# Shaping a nanobody against TsaE

The target is the bacterial tRNA threonylcarbamoyladenosine biosynthesis protein TsaE.

Target sequence: MSSITSTSAEETVAHGQTVAATLRRGDVLALSGELGAGKTHFVKGLAAGLGAPVSVTSPTFTLIHEYAGGRLPLYHFDFYRLDDADAALRIGLDEYLFGDGVCVIEWAEKFPALLPPHTRWLRFTHRDDGARVIEESPAP

Starting nanobody, numbered sequentially along the chain: QVQLQESGGGLVQAGGSLRLSCVASGRTFSNYSTVWFRQAPGKERKFVAAIADDITDYAESVKGRFTISRDNAKNTVHLQMNSLKPEDTAVYYCHSLNFGVRRAYWGKGTQVTVSS

Predicted complex (target, then binder):
Amino acid sequence: MSSITSTSAEETVAHGQTVAATLRRGDVLALSGELGAGKTHFVKGLAAGLGAPVSVTSPTFTLIHEYAGGRLPLYHFDFYRLDDADAALRIGLDEYLFGDGVCVIEWAEKFPALLPPHTRWLRFTHRDDGARVIEESPAP
Amino acid sequence: QVQLQESGGGLVQAGGSLRLSCVASGRTFSNYSTVWFRQAPGKERKFVAAIADDITDYAESVKGRFTISRDNAKNTVHLQMNSLKPEDTAVYYCHSLNFGVRRAYWGKGTQVTVSS
């Protein structure tokens, strides 16, 4: 899938559920895009698609949320408030990347050189008509 | 056991240049992500530059002066440091995230001293 257009939070969640079906242990999803472009709704879809019985919330201030109980553990990062790559390593990014689950990273374009070569990059954009575009792209 | 070895540090006058190298030894497999950090006396460790494949990233304080590059044939990463300032004085460390064997490695560091 190279691109989809979403007209509601529910459609964004549904797309996350579709992507979750393709996830394997060690996969990394890198989410880029503006505030309000649907990244956290997409992660809600990922968690639901993995079967995790949890509420997804934004980790902008907590930096990492872990969602267990589904097919794979889901490790949800937000790089927005991190000052540099060392901050990402201090919170244990490499341990999660090498771990037994899936990492999904909001604002991942801040430190792209820390991510593995098989990272799937998703770009979230907000159109003038209110729709959101989610597209898979090569690494930036 | 894989080991990272930094070299190329030393004493240089302000405005000068140094070229640091980070070489992985041991098992023959390539590192994917290599990050340079530096730590000045009494300060916290700071990010300098990173390279993964064709992707590079730089701390704002070194943009335009430092260039990170990789020689995959020699399993070596270089940090070219130009227009050096006294504020660049630090121990420089290379750090490798090897996603093939799922391990992280640190070098022992190399001292860079920039005199005025």

All structures and binding outcomes here are computed, and none has been checked by experiment.

## CDR2 and the flanks of CDR3

Against the target, A52V+D57S makes for an essentially unchanged binder in the prediction. The binder's Val52 keeps alanine's contact with target Ala113 and also reaches Pro117, while Ser57 hydrogen bonds to the Ala113 backbone. Elsewhere, framework Arg45 loses its salt bridge to target Asp86, so gains and losses may cancel. The starting design remains the reference, the best design so far, on which each new step is built.

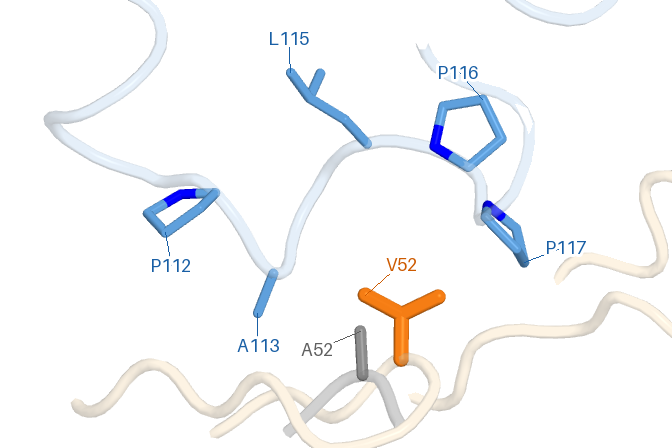
A52V beside target Ala113 and Pro117, with the old side chain in gray, the new one in orange and target residues in blue. Dashes in these pictures mark polar contacts in a single prediction; only those that persist from model to model count as bonds in the text.

The next step is S30E+D53N+A104T, and the predicted verdict is stabilizing for binding. Binder position 30 makes no lasting contact before or after. Asn53 now rests on target Pro117, and Thr104 on target Phe98, where their predecessors only grazed. Removing a charge beside a proline ring and adding a methyl group beside a phenyl ring are both plausible gains, though neither is isolated. All three replacements enter the reference.

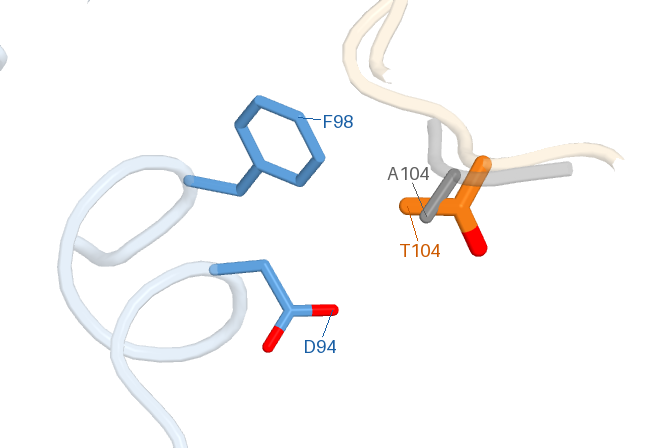
A104T with target Asp94 and Phe98.

Our model estimates that T56Q+N98G diminishes binding. Gln56 loses threonine's faint touch on target Ala113, and binder position 98 only brushes target Phe98 either way. These contacts do not explain the loss, although glycine might loosen CDR3. The reference stands.

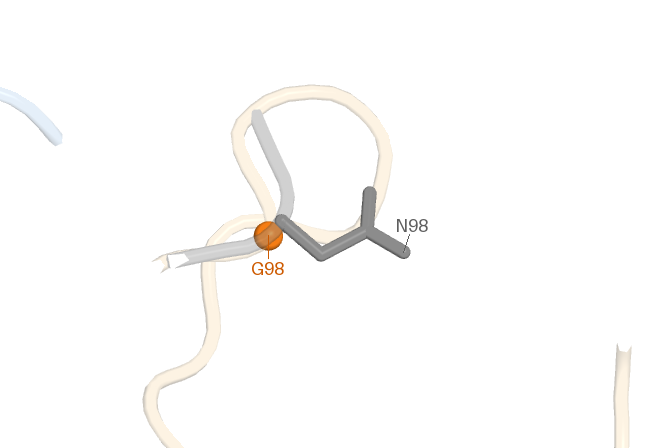
N98G, with no target residue near enough to draw.

N53Y+D57E makes for a better predicted binder. Where Asn53 lay against target Pro117 alone, Tyr53 covers Pro116 as well and hydrogen bonds to the target's Leu115 backbone. Aromatic rings generally sit well against prolines, which may be the advantage here. Glu57 also settles on target Pro112, which aspartate merely skimmed. Farther off, binder Phe47 gains a backbone hydrogen bond to target Asp84, and binder His95 meets target Leu89. Both replacements are carried forward.

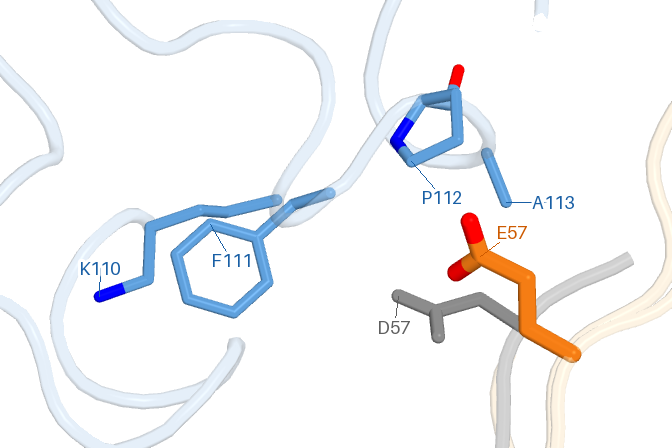
D57E alongside target Lys110, Phe111, Pro112 and Ala113.

## Around the target's proline pair and Phe98

For Y53S+R102F, the computed verdict is strongly destabilizing. Serine removes the ring lying on the target's prolines, and a phenylalanine side chain cannot reproduce binder Arg102's hydrogen bonds to the backbone of target Phe98 and Gly99. The variant cannot be placed reliably on the target, so either loss could be responsible. Neither replacement is kept.

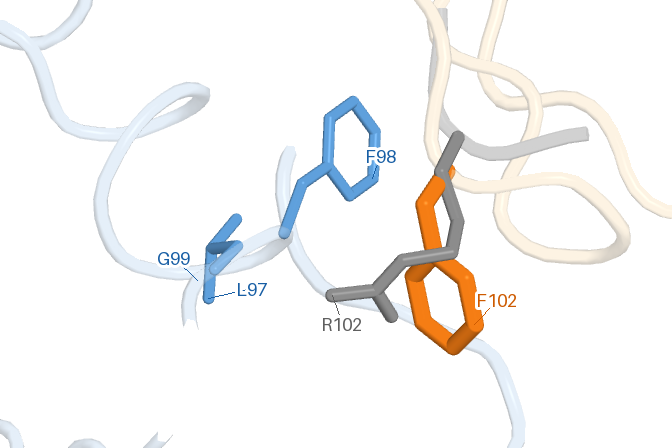
R102F near target Leu97, Phe98 and Gly99.

The model estimates that Y53D+E57D+T104A sharply diminishes binding. All three restore starting residues. Asp53 hardly reaches target Pro117, Asp57 shifts from target Pro112 to Ala113, and Ala104 gives up threonine's hydrogen bond to target Asp94 and its close fit against Phe98. Thinner packing at binder positions 53 and 104 seems the likely cost, and the reference is unchanged.

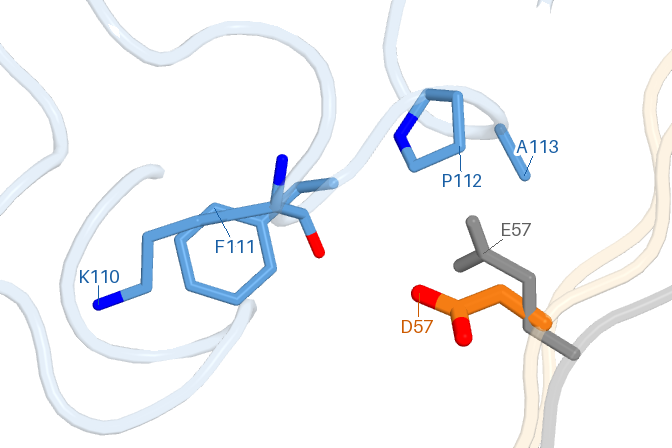
E57D with the target stretch from Lys110 to Ala113.

Against TsaE, S33T+Y53F is expected to make a far worse binder. Thr33 preserves serine's hydrogen bond to the target's Ala113 backbone. Phe53 still meets target Pro117 but loses both Pro116 and the bond to Leu115. It is tempting to blame the missing hydroxyl, yet the extra methyl at position 33 could equally disturb the fit. The pair is dropped.

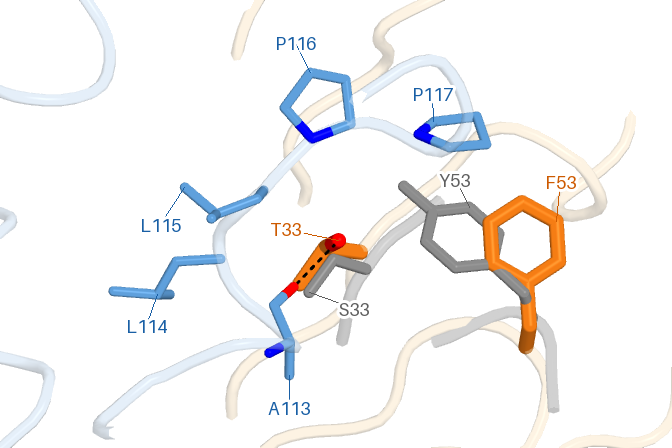
S33T+Y53F facing target Ala113 through Pro117.

## The surface around target Ala113 and Leu114

With A50P+H95W, the predicted verdict is destabilizing. Pro50 presses closer to target Ala113 than alanine did, and Trp95 adds target Leu114 to histidine's contact with Leu89. Meanwhile binder Phe99 comes away from target Phe98 and Leu115, and binder Glu57 from target Pro112. The added bulk may pry neighboring contacts apart, and the reference stays.

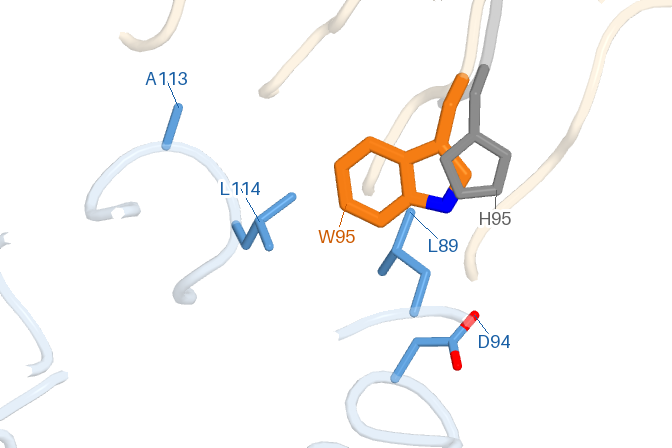
H95W among target Leu89, Asp94, Ala113 and Leu114.

By our model's estimate, S33I+R103V greatly weakens binding. No dependable complex emerges, and the variant is set aside. Binder Arg103 scarcely touched target Phe98, whereas Ser33 bonded to the target's Ala113 backbone, so suspicion falls on putting a bulky, nonpolar isoleucine in the place of a small hydroxyl-bearing residue.

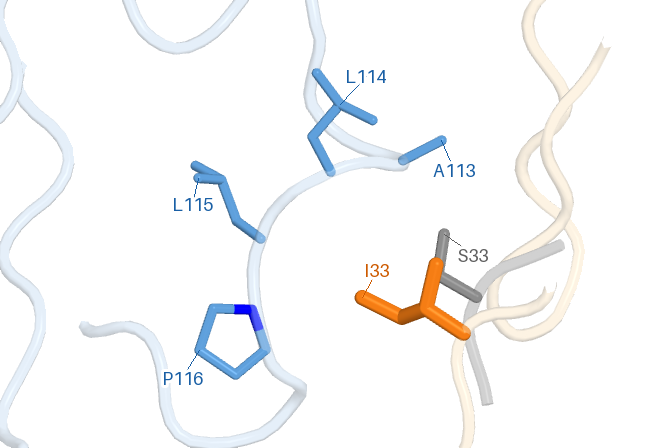
S33I opposite target Ala113 through Pro116.

S33I+F99V+R102L makes for a much poorer predicted binder. Its placement is too uncertain to read new contacts from. In the reference, binder Phe99 spans target Phe98, Leu115, Pro116 and Pro117, a patch valine is probably too small to cover. The other two replacements remove side chains able to hydrogen bond to the target backbone. None is retained.

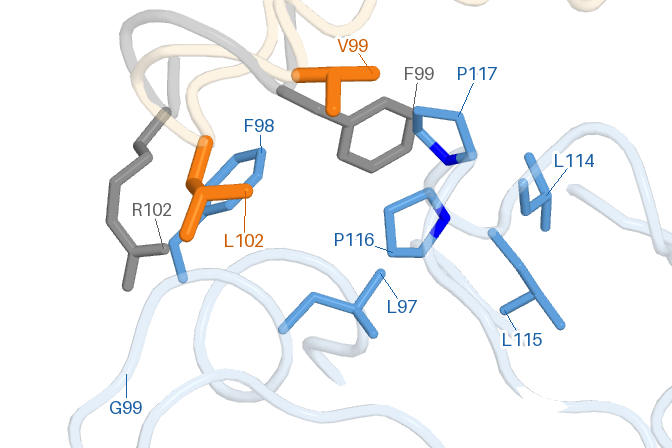
F99V+R102L laid onto the earlier design's pose, with target Leu97 to Gly99 and Leu114 to Pro117.

For S33D+R102Y, the modelled effect is severely destabilizing, again without a trustworthy placement. If binder Ser33 and Arg102 donate their hydrogen bonds to target carbonyls, aspartate cannot do the same, and tyrosine poorly mimics arginine's several donors. The reference holds.

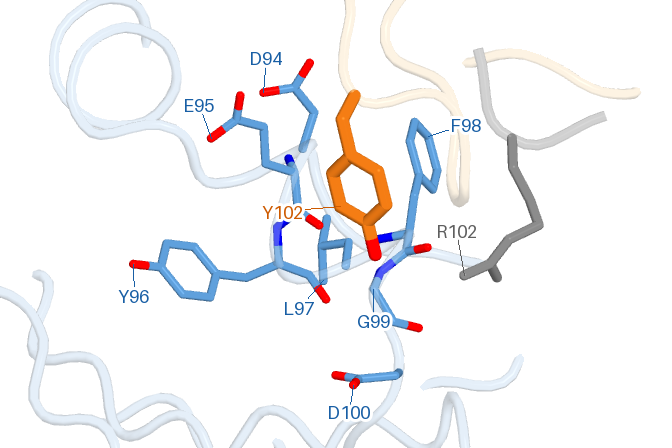
R102Y overlaid on the earlier design's pose, beside target Asp94 through Asp100.

Our model estimates that E57D+L97I boosts binding. Binder Leu97 only skirted target Leu89, Asp94 and Leu114, whereas Ile97 sits against Leu114. The shorter Asp57 actually eases off target Pro112. That suggests the gain comes from isoleucine's branching fitting the hydrophobic surface better, though the two are not separated. This pair joins the reference.

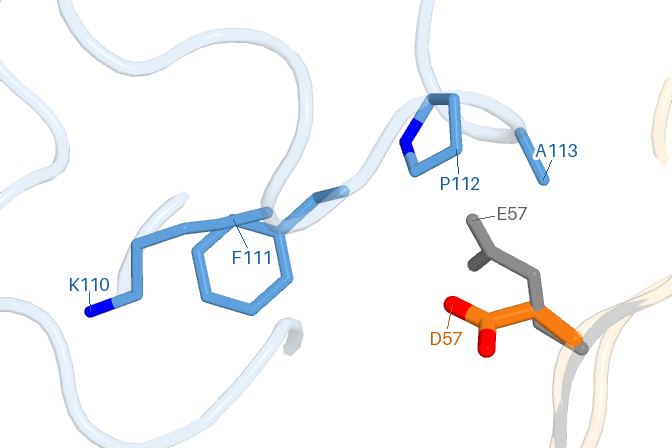
E57D next to target Lys110, Phe111, Pro112 and Ala113.

## Where CDR2 and CDR3 meet the hydrophobic patch

Y53D+T104I makes for a far weaker binder in the prediction. Ile104 contacts target Asp94 and Phe98 much as threonine did. Asp53 forfeits tyrosine's bond to target Leu115 and nearly all its proline packing, and binder Ile97 leaves target Leu114. A short, charged side chain again looks ill suited to the prolines. The variant is discarded.

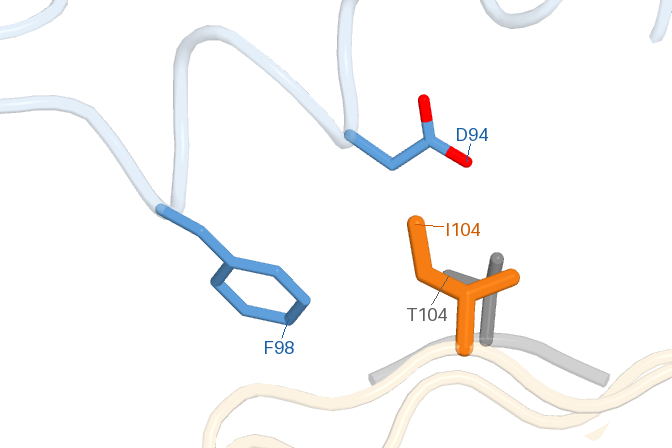
T104I beside target Asp94 and Phe98.

The computed verdict on I55F+F99L+T104R is heavily destabilizing. The step enlarges the binder residue on target Pro112, removes the binder's ring from the Phe98 patch and puts a long cation beside target Asp94 and Phe98. With no reliable complex, the blame cannot be apportioned, and the reference remains.

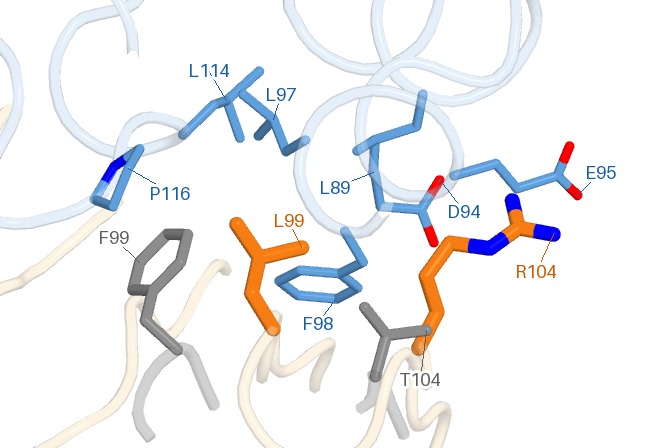
F99L+T104R placed on the earlier design's pose, with target residues including Asp94, Phe98, Leu114 and Pro116.

The model estimates that Y53W+R103V leaves binding about the same. Trp53 covers both target prolines without tyrosine's hydrogen bond to Leu115, hinting that broad ring contact can suffice. Val103, like arginine, only grazes target Phe98, and its apparent tolerance strengthens the earlier suspicion of S33I. The reference keeps Tyr53 and Arg103.

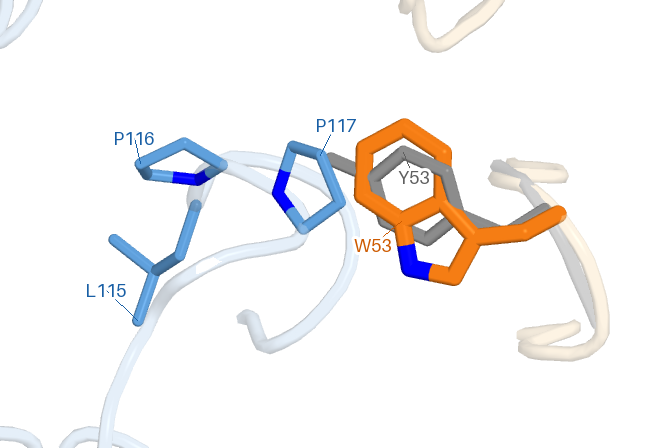
Y53W against target Leu115, Pro116 and Pro117.

I55E+F99R is predicted to make a far worse binder and is not adopted. The new contacts cannot be modelled with confidence. Both replacements put charges where hydrophobic side chains met target Pro112 and the Phe98 patch, and burying those charges is probably costly.

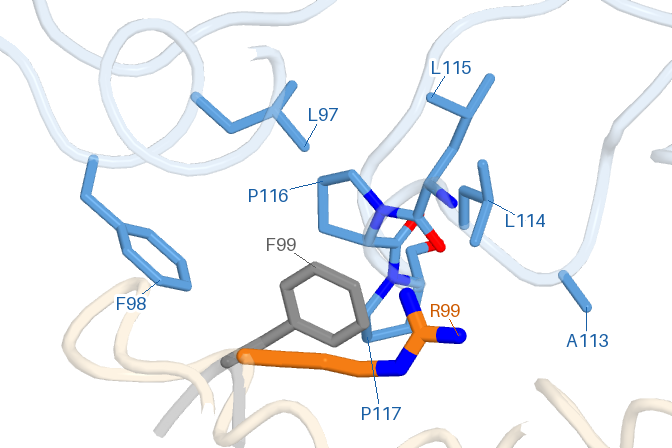
F99R superposed on the earlier design's pose, with target Leu97, Phe98 and Ala113 through Pro117.

## The whole interface

The best design carries S30E+D53Y+L97I+A104T, with position 57 back at aspartate. It is predicted to bind far better than the start, through a confidently modelled interface.

Final sequence: QVQLQESGGGLVQAGGSLRLSCVASGRTFENYSTVWFRQAPGKERKFVAAIAYDITDYAESVKGRFTISRDNAKNTVHLQMNSLKPEDTAVYYCHSINFGVRRTYWGKGTQVTVSS

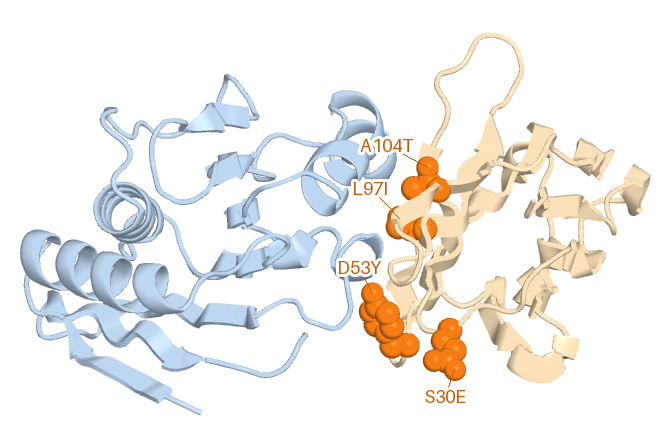
The final complex, with the target pale blue, the binder pale orange and side chains that differ from the start as orange spheres.

The predictions favor a binder that covers target Phe98 and the Pro112 to Pro117 stretch with well-fitted, largely nonpolar side chains. That means tyrosine or tryptophan at 53 across both prolines, phenylalanine at 99, isoleucine at 55 and 97, a small residue at 52 and threonine at 104. Around these, they favor keeping binder Ser33 and Arg102 bonded to the target backbone, with framework Phe37, Arg45 and Phe47 against the target's Asp84 to Leu89 region, including the salt bridge to Asp86. Binder positions 57 and 103 appear more forgiving.

Because the replacements came in groups, the cautions are inferences: avoid small or acidic residues at 53, larger residues at 33, loss of the ring at 99 or the arginine at 102, charges on the hydrophobic patch, and extra bulk that gains one contact by displacing others.